# A Helical Minibinder for a DUF3870 Domain-Containing Protein

The target was a DUF3870 domain-containing protein from Synergistota.

Target sequence: MSNYVKYPENSILIVGNSQTTSFNPINQQFGAFFISFILLKDSEEIIDCGVSMTLKVTERFVQEVFLGRRLVQDEEVIVSNVLTRYFGSSQKAIIAAYRDAIKKYKEVTALKKV

Starting binder sequence: HSEAEQMRRELEVMLAALLRFRREAQYFLARAEADPEGNQVDIRILREALRELQRDINGVRAQL

Structure prediction before any mutation:
């Protein structure tokens, strides 16, 4: 019997990736970054997220940028918060992974129209 | 510690995150497959996401 009901049934998972090609660990500063988003289908509300970062304090800060926001509708606010509040070397990678997640969400939504 | 050890640590952190994301995707796929009225489009998309994650996992492992 499954015990994975801690996420609502109307939730979906989207994983955003900042790379356009195969992973290259020697060039980690060039954008190998992943964000998992768990969101409600109807509202786009981000109810959980995970990031590929080493420091828990930095990971929590980035998660707080996203939690409670709507994935597509709040793009301007989210990007502005990253640009103005996160000054780490991963700033551009965070935005790229997030925008990849938006693209994937829109693809999922378009496929469901039929 | 050496540059090689630092790179290995960073790869191990990345691998741990990707494995966590794969477990999350597997959870959502299992839930969708168990639903007798499950959406086949959702199942296909989750399977594609798992293939992408597995490709990335394999790439990181190849560098370890």
């Amino acid at each position: 019997m499954s015990n994975y009901v801690k996420y609502p049934e109307n939730s979906i998972l989207i994983v955003g990736n900042s790379q356009t090609t195969s992973f290259n660990p020697i060039n980690q500063q060039f954008g190998a970054f992943f964000i998992s988003f768990i969101l409600l289908k109807d509202s786009e509300e981000i109810i959980d997220c995970g990031v590929s970062m080493t420091l828990k304090v930095t990971e929590r800060f980035v998660q707080e940028v996203f939690l409670g926001r709507r994935l597509v509708q709040d793009e301007e606010v989210i990007v502005s918060n990253v640009l103005t509040r996160y000054f780490g070397s991963s700033q551009k990678a965070i935005i790229a992974a997030y925008r990849d997640a938006i693209k994937k969400y829109k693809e999922v939504t378009a496929l469901k129209k039929v | 510690h050496s540059e090689a050890e630092q790179m290995r640590r960073e790869l191990e952190v990345m691998l741990a995150a990707l494995l966590r994301f794969r477990r999350e995707a597997q959870y959502f796929l299992a839930r969708a497959e168990a639903d007798p009225e499950g959406n086949q489009v959702d199942i296909r998309i989750l399977r594609e996401a798992l293939r992408e994650l597995q490709r990335d996992i394999n790439g990181v492992r190849a560098q370890l």

However plausible they may seem, all structures and binding effects described here were computed, not measured.

## M7L and Y27D

Two mutations were made in helix 1 of the starting binder, which served as the first template and had no reliably modelled position on the target. Benchmarked against it, the variant ranked lower for predicted binding. Its placement was also uncertain, so no contact could explain the decline.

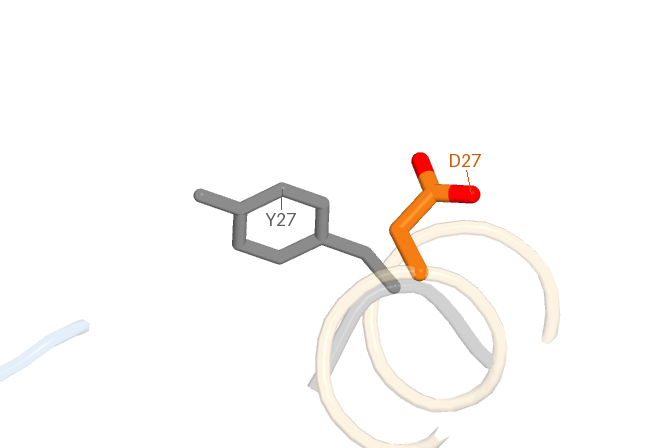
Y27D is shown with the old side chain gray and the new one orange; target residues, blue where drawn, are too distant to appear. Throughout, dashed lines are the polar contacts of just the one model drawn; the text goes by what most predictions agree on, which may be fewer bonds.

## V41P and L53A

Proline and alanine replaced two aliphatic residues of helix 2 whose partners were undefined. Computationally, this variant bound unfavorably compared with the template. No dependable complex emerged, although proline's tendency to disturb helices may have contributed.

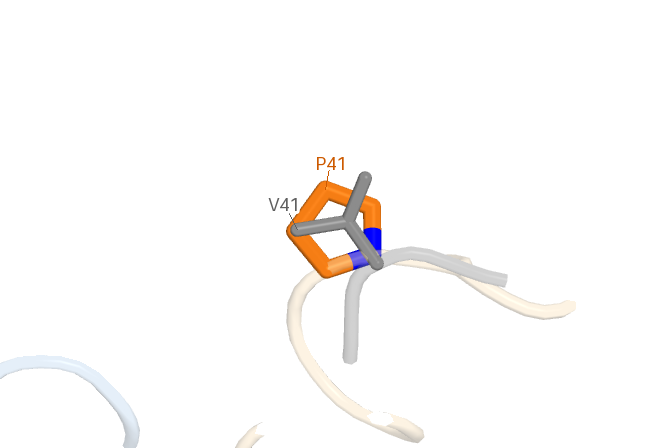
V41P is shown, with no target residue near enough to be drawn.

## R31Y

R31 in helix 1, likewise without assignable contacts, became tyrosine. Predicted recognition of the target was poorer. Arginine appeared preferable to an aromatic ring here, but neither model was reliable enough to show why.

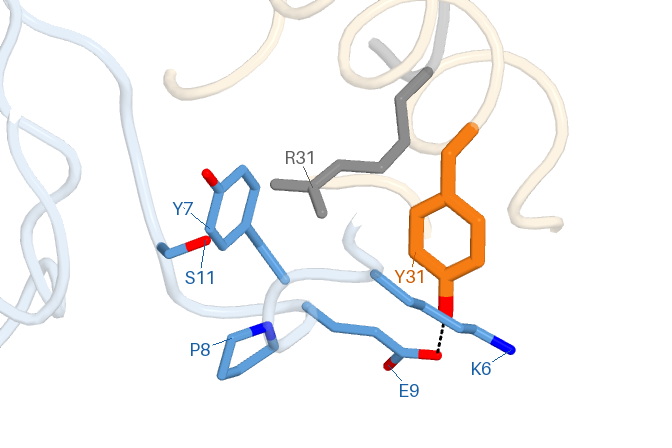
R31Y is shown with target K6, Y7, P8, E9 and S11.

## D56S

In helix 2 of the still unplaced starting binder, acidic D56 became a small, neutral serine. Variant D56S behaved in the prediction as a greatly improved binder and became the template. A well-defined complex appeared, with S56 resting against target F34. Aspartate had probably been costly because a carboxylate beside a nonpolar ring gives up water without gaining a polar partner.

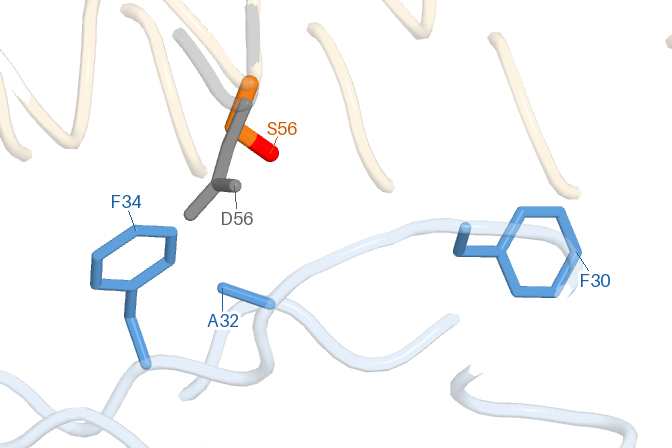
D56S is shown with target F30, A32 and F34.

## F21M and A25Q

In helix 1, F21 lay against target F34, S36, G50, V51 and S52, while A25 only grazed target L13. With methionine and glutamine in their places, the variant ranked far below the template for predicted binding. It no longer had a defined binding mode. Loss of a flat ring spanning the target's strands was a likely cause, though the larger glutamine could also have interfered.

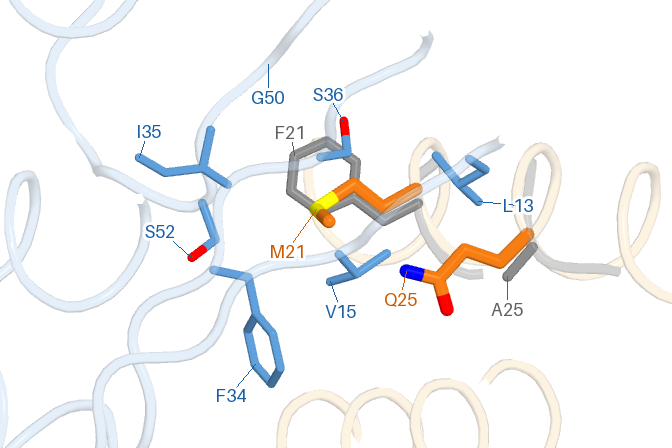
F21M and A25Q are shown with target L13, V15, F34, S36, G50 and S52.

## A17S and I45Q

Polar side chains replaced A17 in helix 1, which brushed target V51 and S52, and I45 in helix 2, which leaned on target K104. Computationally, the variant bound favorably compared with the template, and both mutations were carried forward.

Q45 kept the packing against target K104 and added hydrogen bonds to its backbone and to target E107, although binder R44 lost its salt bridge with E107. S17 made only light contacts, now extending to target M53 and E59. The amide seemed better suited than isoleucine to this charged target helix, but neither mutation was tested alone.

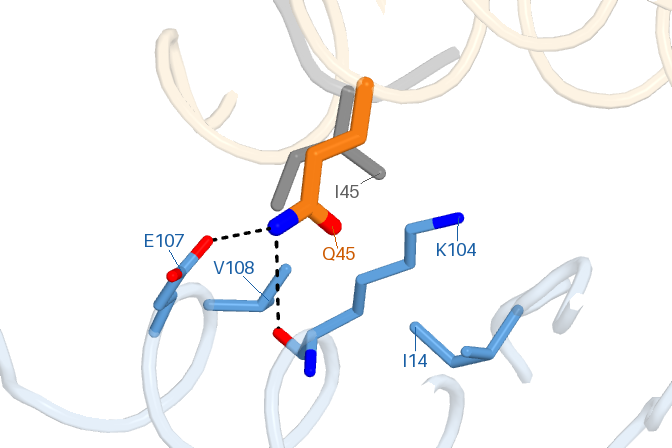
I45Q is shown with target I14, K104, E107 and V108.

## F28M

Methionine replaced F28 of helix 1, which nestled among target Y7, S11, I12, L13 and I38. Predicted recognition was far poorer than with the template. The binder could no longer be placed with confidence, suggesting that this largely nonpolar site needed the broad, rigid ring and that hydrophobicity alone was insufficient.

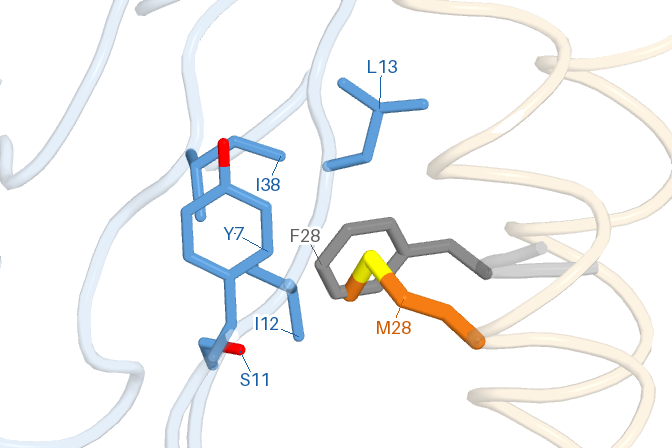
F28M is shown with target Y7, S11, I12, L13 and I38.

## A25V and V60K

Binder A25, at the edge of target L13, became valine, and V60 in helix 2, which touched target F30, became lysine. The variant was modelled as a severely compromised binder. Its orientation was unresolved. Either a charge beside the target's aromatic ring or a β-branched residue within helix 1 could have been responsible.

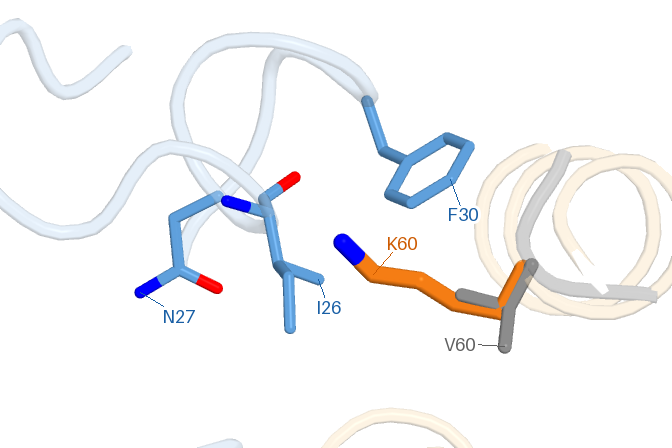
V60K is shown with target I26, N27 and F30.

## R20Y and R31V

Two arginines of helix 1 were replaced. R20 formed a salt bridge with target E59. R31 hydrogen-bonded to the backbone of target Y7, P8 and S11 and to the S11 side chain, and lay against target E9.

Benchmarked against the template, the variant ranked far lower for predicted binding. No reliable complex remained. Tyrosine lacks the positive charge and valine's side chain donates no hydrogen bonds, so two polar anchors had presumably been removed together.

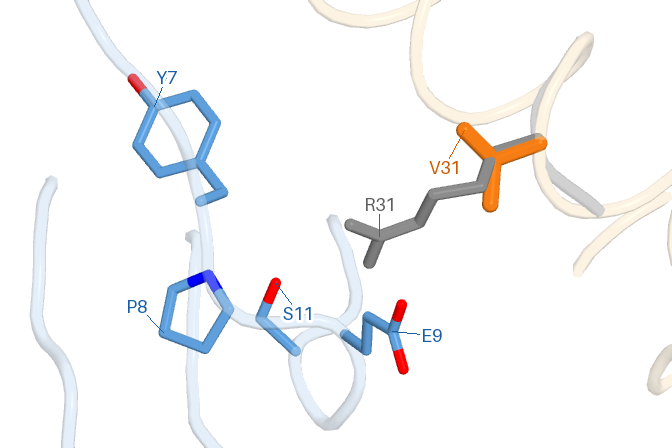
R31V is shown with target Y7, P8, E9 and S11.

## F21Y and F28L

Binder F21, seated between target F34 and the G50–S52 segment, gained a hydroxyl, while binder F28, in the site lined by target Y7 and I38, became leucine. Computationally, the variant bound much less favorably than the template. It lacked a settled position. Leucine may have filled its site poorly, as methionine seemed to, and the hydroxyl may have been hard to bury.

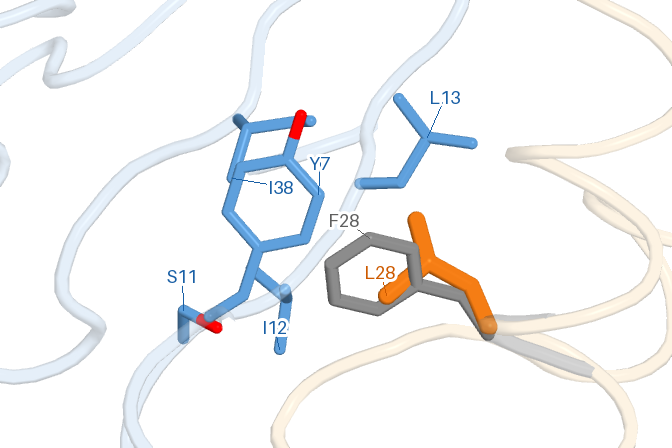
F28L is shown with target Y7, S11, I12, L13 and I38.

## L46P and E52Q

Both mutations fell in helix 2, where L46 touched target L13, and E52 hydrogen-bonded to target N17 while lying against target F34. In this variant, predicted recognition was far poorer.

P46 made no consistent contact, and Q52 kept the packing but lost the hydrogen bond. Binder N39 and Q45 lost their bonds to the backbone of target V108 and K104, respectively, and binder V41 parted from target E107. Such scattered losses suggested a helix distorted by proline, without excluding a cost from E52Q.

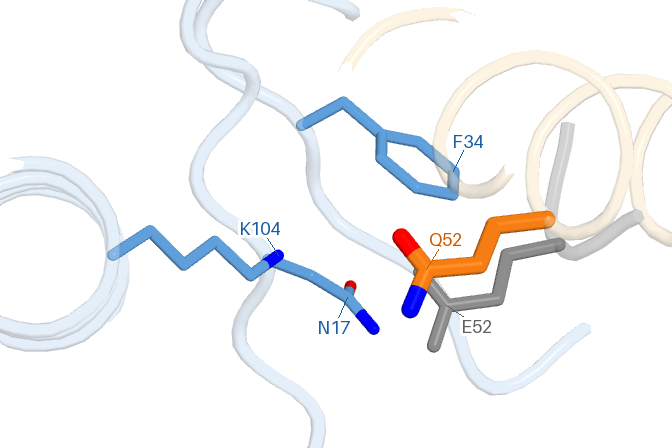
E52Q is shown with target N17, F34 and K104.

## E10K and A25L

In helix 1, E10, which rested on target T54, was reversed in charge, and A25, in marginal contact with target L13, was enlarged to leucine. The variant behaved as a compromised binder in the prediction. K10 shifted to target I26, and L25 packed against target L13 and V15. These contacts did not readily explain the decline, and the added packing brought no net benefit.

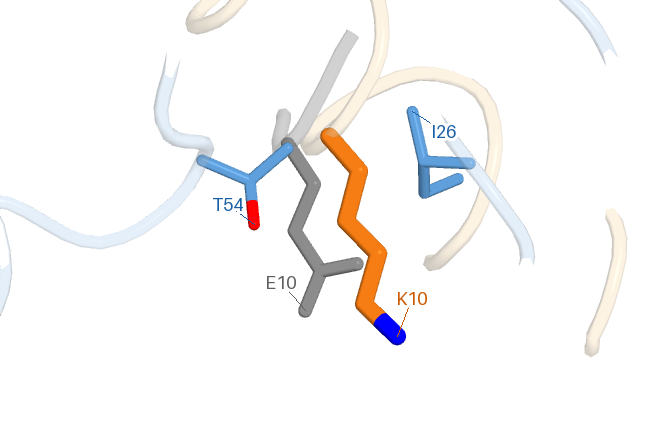
E10K is shown with target I26 and T54.

## F28M and V60L

Methionine again replaced binder F28 beside target Y7, L13 and I38, this time with leucine replacing binder V60 against target F30. The variant ranked far below the template for predicted binding. Its interface was undefined. F28M alone had done the same, so the result showed only that V60L could not compensate.

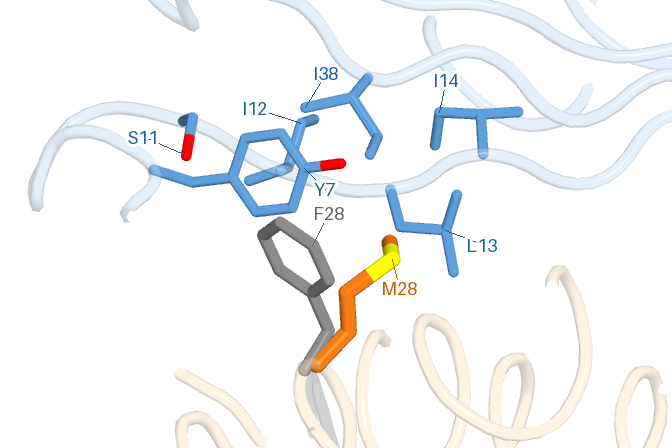
F28M is shown with target Y7, S11, I12, L13, I14 and I38.

## E10Q and L46F

Binder E10, next to target T54, became neutral glutamine, and binder L46, next to target L13, became phenylalanine. Computationally, the variant bound very unfavorably compared with the template. No trustworthy arrangement was found. The ring may have fitted poorly in leucine's space, though the lost charge could also have mattered.

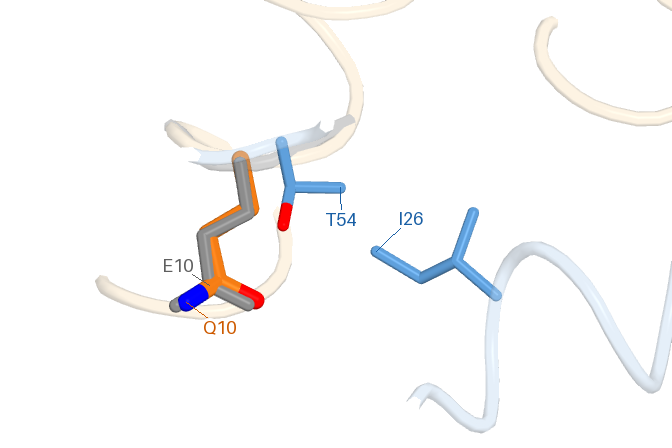
E10Q is shown with target I26 and T54.

## L46Y

A single mutation put tyrosine in place of binder L46, against target L13. Predicted recognition was far poorer than with the template.

Y46 still reached L13, binder Q45 gained a hydrogen bond to that residue's backbone, and binder S17 and S56 settled against target S52 and F34, respectively. However, binder M14 and V41 lost their packing with target T54 and E107, and binder N39 lost its bond to target V108. The bulkier side chain probably shifted the binder, at a cost the new contacts did not repay.

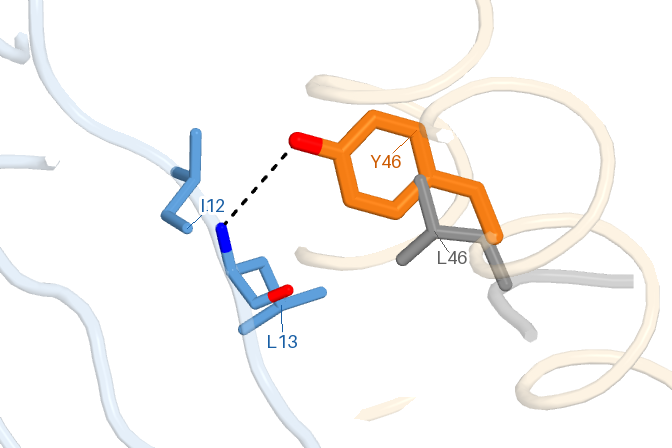
L46Y is shown with target I12 and L13.

## E10L and R20M

Nonpolar residues replaced binder E10, which touched target T54, and binder R20, the ionic partner of target E59. The variant was predicted to be a severely compromised binder. It could not be positioned reliably. As with R20Y, loss of the salt bridge was a reasonable explanation, but again a second mutation clouded the attribution.

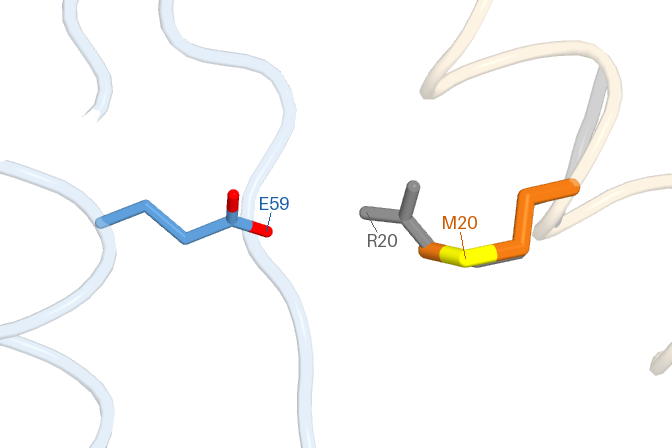
R20M is shown with target E59.

## G59M

Methionine replaced G59, which skimmed target F30 from near the end of helix 2. Benchmarked against the template, the variant ranked about equally for predicted binding and was not retained. M59 lay against target F30 and G31, and binder S56 against target F34, while binder M14 lost contact with target T54. The gains and the loss may have cancelled.

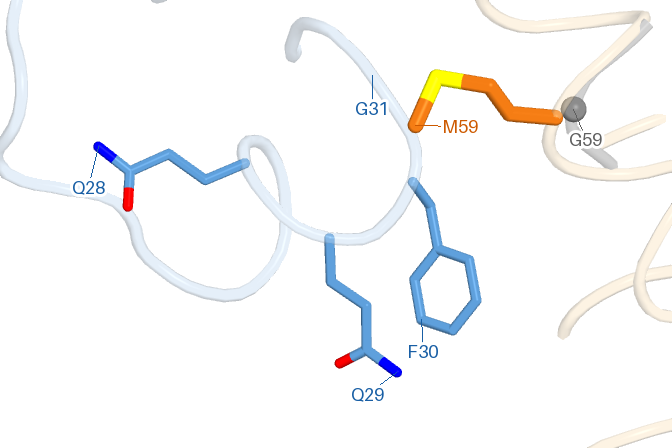
G59M is shown with target Q28, Q29, F30 and G31.

## M14L and D42Y

M14 in helix 1, which touched target T54, became leucine, and D42 in helix 2, which touched target V108, became tyrosine. Computationally, the variant bound favorably compared with the template, and both mutations were kept.

L14 contacted target S52 as well as T54. Y42 packed against target I12 and V108 and hydrogen-bonded to the backbone of target L13. Tyrosine plausibly suited these nonpolar neighbors better than a carboxylate, although the two mutations' contributions were not separated.

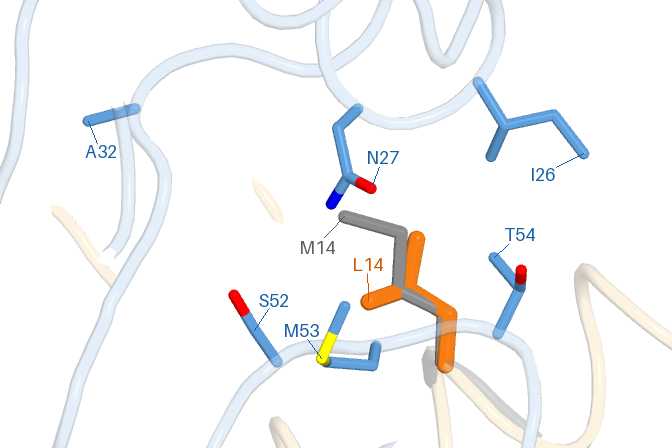
M14L is shown with target I26, N27, A32, S52, M53 and T54.

## The resulting binder and the target's preferences

The best design carried M14L, A17S, D42Y, I45Q and D56S. It had a confidently modelled interface and ranked far above the starting binder for predicted binding.

Final binder sequence: HSEAEQMRRELEVLLASLLRFRREAQYFLARAEADPEGNQVYIRQLREALRELQRSINGVRAQL

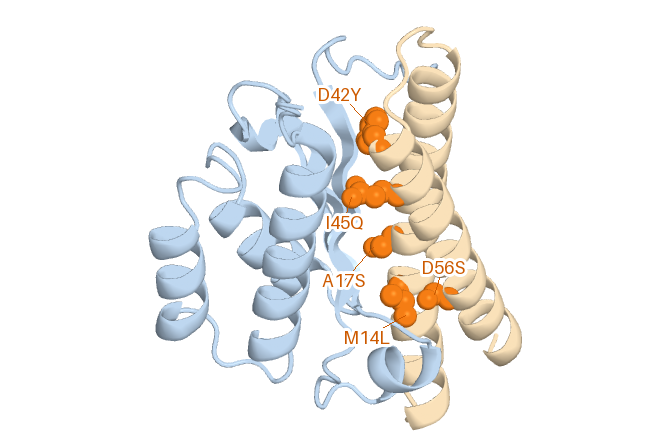
The final complex is shown with the target pale blue, the binder pale orange and the side chains that differ from the start as orange spheres.

On helix 1, the predictions favored phenylalanines at positions 21 and 28 to cover the target's strands, with the more direct evidence for F28. They also favored flanking arginines, R20 to pair with target E59 and R31 to bond with the backbone around target Y7–S11.

On helix 2, they favored small, neutral serine at position 56 beside target F34, and leucine at 46 against target L13. Paired mutations supported Y42 and Q45, which combined packing with hydrogen bonds to the target backbone, as well as L14 on helix 1.

The predictions argued against aspartate at binder position 56, nonaromatic replacements for F28, and aromatic rings or proline at 46. Variants that enlarged binder A25 or replaced E10, E52 or V60 also fared worse, though always with another mutation present, so keeping those residues was the cautious choice.